# Side-chain swaps in a minibinder against a DUF3455 protein

The starting design is a 72-residue minibinder set against a DUF3455 domain-containing protein from Betaproteobacteria.

Target sequence: MTPGVPAPLAPAPPAAPPLPQLGPPERPSLGLFSRIKAPGEVDPVLELAASGVQIFRCEQDKDGTGYRWMFRLPEAELRDANGQLVGHHGANYSFEHVDGSRLIGTIVGYDSAPEGDSLRWLLLRTQSYGQGEFEKVTYVQRIDTSGGMPPEQCATEQVNQILRVPFSAKFILYRPR

Starting design: NEEEKIKEAKEEFKEFLIKFFKIPEKDFDKVIKTFKVKLVHDGKDFIIIPENAKLPNGEKLKPPSYPTRGYF

The two are predicted to dock like this:
Amino acid sequence: MTPGVPAPLAPAPPAAPPLPQLGPPERPSLGLFSRIKAPGEVDPVLELAASGVQIFRCEQDKDGTGYRWMFRLPEAELRDANGQLVGHHGANYSFEHVDGSRLIGTIVGYDSAPEGDSLRWLLLRTQSYGQGEFEKVTYVQRIDTSGGMPPEQCATEQVNQILRVPFSAKFILYRPR
Amino acid sequence: NEEEKIKEAKEEFKEFLIKFFKIPEKDFDKVIKTFKVKLVHDGKDFIIIPENAKLPNGEKLKPPSYPTRGYF
Repeated sequence: MTPGVPAPLAPAPPAAPPLPQLGPPERPSLGLFSRIKAPGEVDPVLELAASGVQIFRCEQDKDGTGYRWMFRLPEAELRDANGQLVGHHGANYSFEHVDGSRLIGTIVGYDSAPEGDSLRWLLLRTQSYGQGEFEKVTYVQRIDTSGGMPPEQCATEQVNQILRVPFSAKFILYRPR
Repeated sequence: NEEEKIKEAKEEFKEFLIKFFKIPEKDFDKVIKTFKVKLVHDGKDFIIIPENAKLPNGEKLKPPSYPTRGYF
């Protein structure tokens, strides 16, 4: 704990979400002005519960005026509706299924989370690789986020230190119809 | 120090590709030859984005075109 810096604002690690009874995948109800609606030509095909950490590194701003926790990558487990571990979420917005199918994503939209200190909700455009559960998935939404936000600033003495901030989220995966 | 940041980004992305696609050791050097790095600004910092990467088997990888370090 550095002097004068409050403890990270991320909430205490969320209780592992109880394994909710995930029904058939459905489009979430989003606000009228949401930027994360999936296109109409794709359908939801899978819901995954994510639990893990967002990883940050303390870096000096380019203009030299401050130091901030800069996002590096997530490390999270992915579980299906039955609570079974089915994959991992990592660098470059990647998703790897235990069956070998994989996704790499690009952020194409985001909304503020309803809980103000939680990770934003995202829409990702994805490219799939390999055969399996992730094959032909072209969009992924991150919703129902909890935690994962770092403090805004870090101290000079923390440059290059790593911060791991617990988070949970739901991912909804979509394929073309 | 743009050159150092570009070098770091190349090594990070190389390491990611090797792990994610389980690239065999004999092909490590091919990974470096198959991608470019784009430097962009996000308002306060440079963001390094790999572009047009290829796996050693010739398959094109479409890395993120939108910067990810400032948006999470």

The binder's first helix lays F13, F16, F20 and F21 across a target face that includes N92, S94, R102 and I104, with salt bridges on either side. Binder loop residues rest on target Y129, and the tail ends with binder F72 among target F56, F71, L119, M149 and P150.

All structures and outcomes here are predicted by computation, not measured by experiment. Each mutant is made from, and compared with, the best design so far, called the working design.

## The first helix

Problem: Binder E12 forms a salt bridge with target R72, while binder F20 lies against target S94, R102 and I104. What happens with E12I and F20Q together?

Solution: The mutant underperforms in silico and has no reliable pose. Losing either the charge pair or the aromatic ring could be responsible.

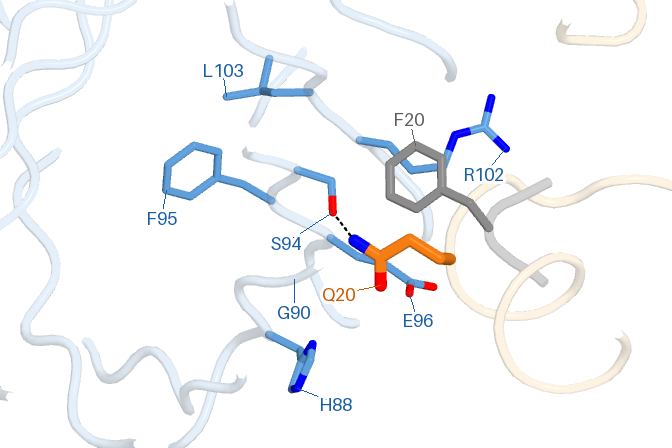
F20Q near target S94, E96 and R102, with the old side chain gray, the new one orange and target residues blue. Throughout, dashed lines are the polar contacts of just the one model drawn; the text counts only contacts that most of the models share.

Problem: Binder F13 touches target N92, two helical turns from where binder F20 covers target S94, R102 and I104. How does F13L with F20R fare?

Solution: The calculation disfavors the pair and cannot place the binder with confidence. Arginine may be repelled by target R102, though the smaller side chain at binder position 13 could also matter.

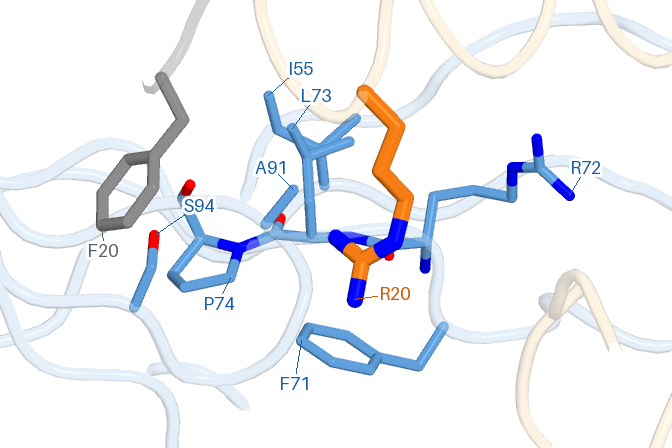
F20R laid onto the earlier pose, with target F71, R72, A91 and S94.

Problem: Binder E8 pairs with target R57. What does E8W do on its own?

Solution: It underperforms in silico, so the starting design remains the working design. No dependable pose emerges, but tryptophan cannot form a salt bridge, which is a plausible cost.

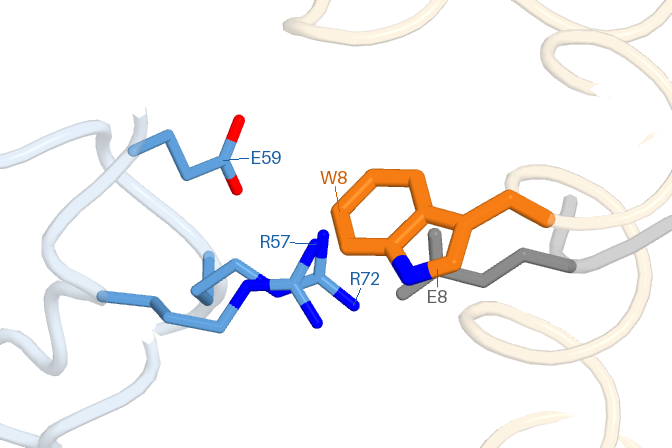
E8W laid onto the earlier pose, beside target R57, E59 and R72.

## The tail and the helix face

Problem: Binder T34, in the first strand, has no steady target contact, and binder R69, in the tail, sits near target R57 and R72. What follows from T34S with R69Y?

Solution: This mutant is favored by the calculation, and both swaps enter the working design. Neither new residue holds a steady contact. Elsewhere, binder K5 gains a salt bridge to target E59, and binder K62 loses its backbone hydrogen bond to target Y129. Removing a positive charge near two arginines probably relieves repulsion, although neither swap is tested alone.

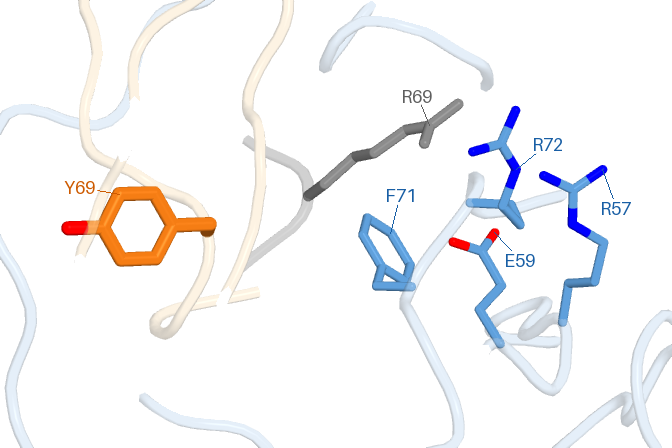
R69Y with target R57, E59, F71 and R72.

Problem: Binder F16 covers target A91, N92, S94 and I104, and binder K22 pairs with target E96 while lying near target R102. What do F16D and K22A bring?

Solution: The mutant underperforms by a wide margin in silico, with no trustworthy pose. Burying aspartate in place of a ring would be costly, and alanine gives up a salt bridge, so both may contribute.

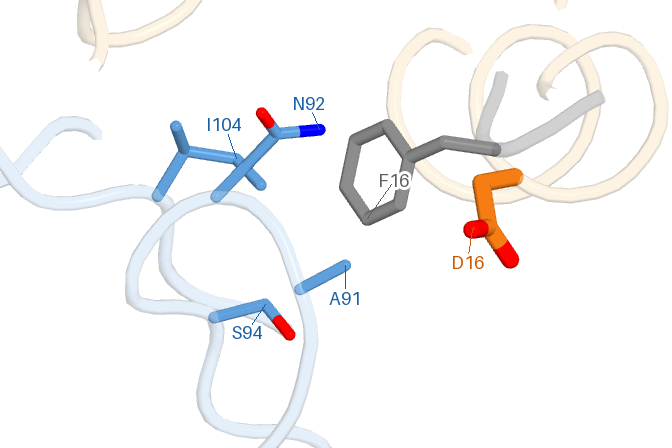
F16D with target A91, N92, S94 and I104.

Problem: E8K reverses the charge of the binder residue that pairs with target R57. How does it compare?

Solution: The swap is disfavored by the calculation, and the binder's placement is uncertain. As with E8W, the lost salt bridge is a likely cause, and lysine may add repulsion.

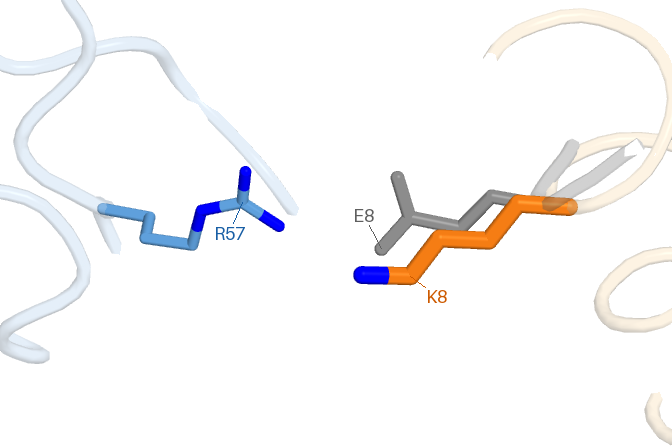
E8K beside target R57.

Problem: Binder F20 presses against target S94, R102 and I104. What is the effect of F20L alone?

Solution: The calculation strongly disfavors it and settles on no clear pose. Leucine is hydrophobic too, which suggests that this surface needs the reach or flat shape of the ring.

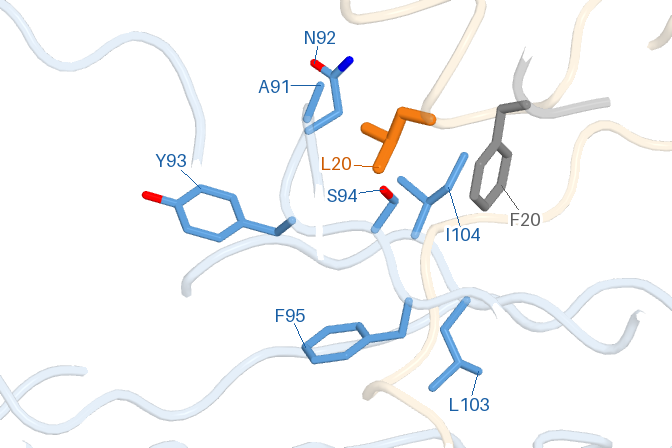
F20L laid onto the earlier pose, with target N92, S94, F95 and I104.

Problem: In the working design, tail residue T68 makes no lasting contact with the target. What does T68D change?

Solution: The mutant underperforms in silico. D68 finds no partner either. Binder D45 gains a salt bridge to target R72, and binder K62 is no longer near target R125, but packing is lost between binder F46 and target K62 and between binder E59 and target Y129. The added charge may shift how the binder sits, though no direct contact explains the result.

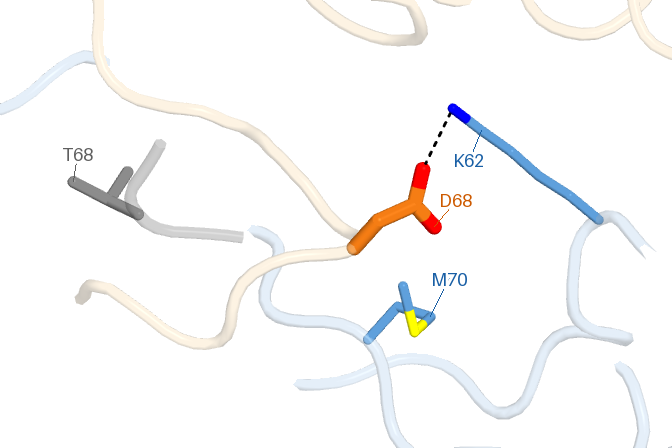
T68D near target K62 and M70, with the old binder laid onto the new pose.

## The helix and the neighboring loop

Problem: Binder F16 rests on target A91, N92, S94 and I104, while binder K62 lies near the like charge of target R125. How do F16A and K62Y perform together?

Solution: They are heavily disfavored by the calculation, leaving no reliable contacts to read. Alanine would leave a gap where the ring sits, perhaps outweighing any relief of repulsion, but the tyrosine's own effect is unknown.

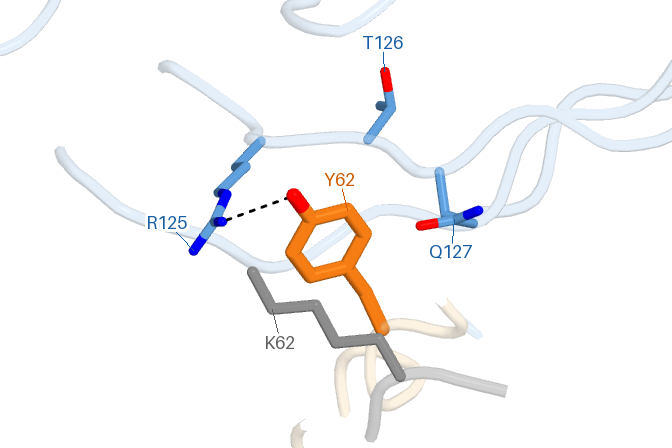
Binder K62Y with target R125, T126 and Q127.

Problem: Binder F16 meets the patch around target N92 and I104, and binder L61 leans on target Y129. What if they trade side chains, as F16L and L61F?

Solution: In silico the mutant greatly underperforms, and its pose is unresolved. Overall composition is unchanged, so the location of each shape appears to matter. Leucine may underfill one site, or phenylalanine may crowd the other.

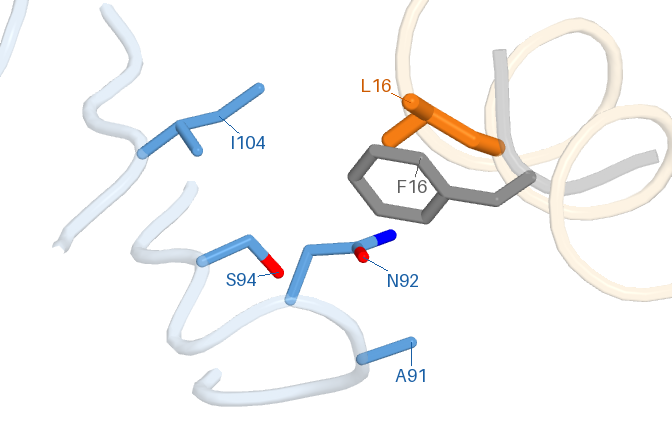
F16L with target A91, N92, S94 and I104.

Problem: Binder E12 pairs with target R72, and binder F20 contacts target S94, R102 and I104. What comes of E12Q with F20R?

Solution: The calculation disfavors this mutant sharply and offers no convincing pose. Glutamine lacks the charge for the salt bridge, and arginine brings a positive charge toward target R102. The result fits a need for the F20 ring without isolating it.

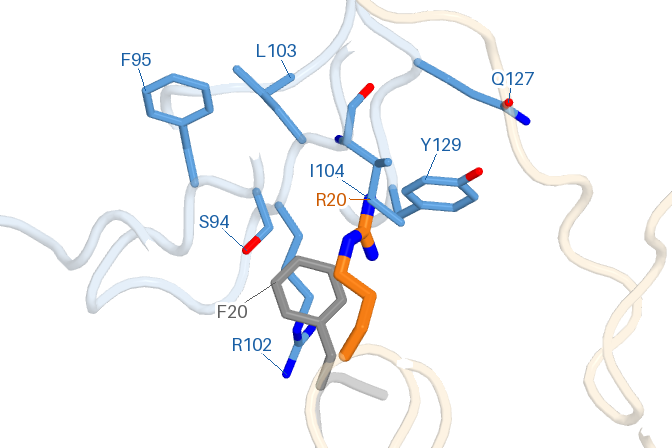
F20R laid onto the earlier pose, with target S94, R102, I104 and Y129.

Problem: E8D shortens the binder's acidic partner for target R57, and F16K replaces the ring lying on target A91, N92, S94 and I104. What is the outcome?

Solution: The pair underperforms severely in silico and cannot be placed reliably. Aspartate may fall short of the arginine, and lysine is costly to bury. Every mutant lacking F16 fares very poorly, though each carries a second swap.

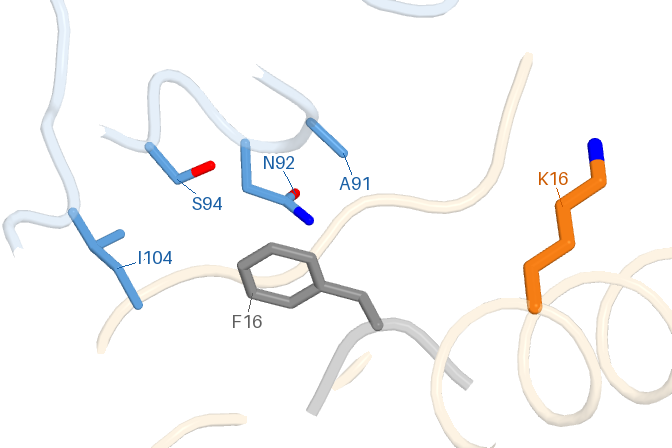
F16K laid onto the earlier pose, with target A91, N92, S94 and I104.

## Loops, strands and the central patch

Problem: Binder G43 sits in a loop with no steady hold on the target. What does G43S do?

Solution: It outperforms the working design in silico and is carried forward. S43 makes no steady contact itself. Binder K44 gains a backbone hydrogen bond to target K62, binder E59 bonds to the backbone of target G130, and binder K62 settles against target Q127. Binder K5, F13 and H41 lose their contacts with target E59, N92 and K62, respectively. Serine may restrict the flexible loop, but this mixed exchange gives no clear explanation.

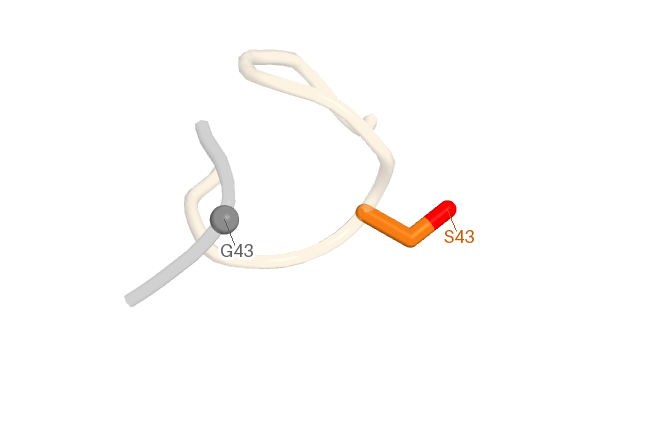
G43S with the old binder laid onto the new pose and no target residue close enough to draw.

Problem: Binder F20 now touches target F95 as well as S94, R102 and I104. How does F20L fare in this setting?

Solution: Once more it is strongly disfavored by the calculation, with no dependable pose. The same result in two backgrounds supports the inference that leucine cannot reproduce the ring's packing.

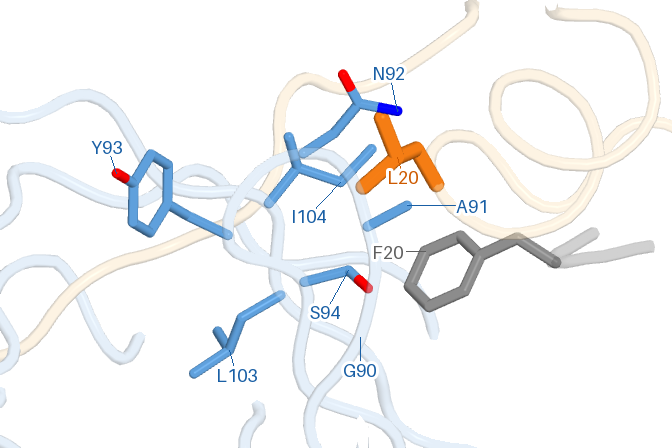
F20L laid onto the earlier pose, with target A91, N92, S94 and I104.

Problem: Binder I47, in the second strand, has no steady target contact, and binder P64, in the third, only grazes target T106. What results from I47L with P64Y?

Solution: The mutant outperforms by a large margin in silico and becomes the working design. Y64 lies against target N92 and I104, while L47 still has no steady contact. Binder S65 gains a backbone hydrogen bond to target T106, binder Y66 meets target Y93, and binder F13 returns to target N92. The bond from binder K44 to target K62 is lost. Tyrosine plausibly extends the aromatic cluster, and removing proline may free the strand to hydrogen bond, although a contribution from I47L cannot be excluded.

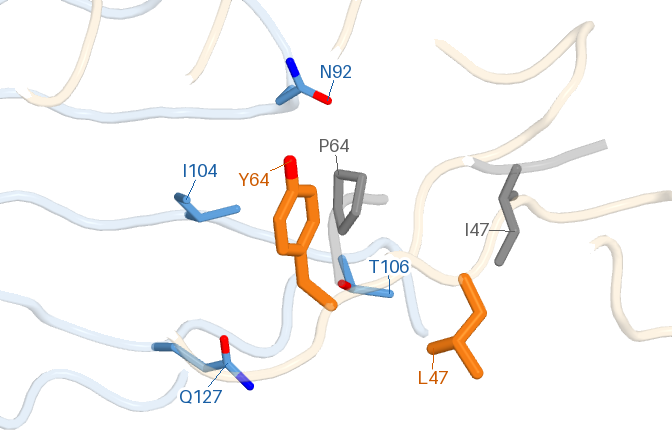
P64Y and I47L, with target N92, I104, T106 and Q127.

## The whole interface

The best design overall carries T34S, G43S, I47L, P64Y and R69Y. It far outperforms the starting design in silico, and its interface is predicted with confidence.

Final design: NEEEKIKEAKEEFKEFLIKFFKIPEKDFDKVIKSFKVKLVHDSKDFLIIPENAKLPNGEKLKPYSYPTYGYF

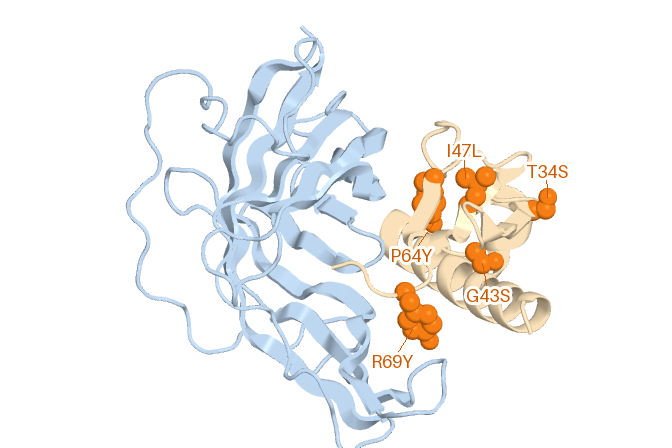
The final complex, with the target pale blue, the binder pale orange and side chains that differ from the start as orange spheres.

The predictions favor aromatic rings over the target patch formed by N92, S94, R102 and I104. The evidence is firmest for binder F20, where even leucine is disfavored. Support for binder F16 and Y64 comes from paired swaps. Binder F21 on the same patch, L61 on target Y129 and F72 in its hydrophobic pocket also suggest a need for nonpolar bulk, though none is swapped alone.

Around the edge, the predictions favor acidic or neutral residues near target R57 and R72. Binder E12 keeps its salt bridge, and neutral Y69 ends up against target K62 and M70. Glutamate is preferred to tryptophan or lysine at binder position 8, although its salt bridge is absent from the final interface. Serine is favored over glycine at binder position 43, as is a design whose third strand hydrogen bonds to target T106.

For better predicted binding, avoid shrinking the central rings or making them polar or charged, placing positive charge beside the target's arginines, and putting aspartate at binder position 68.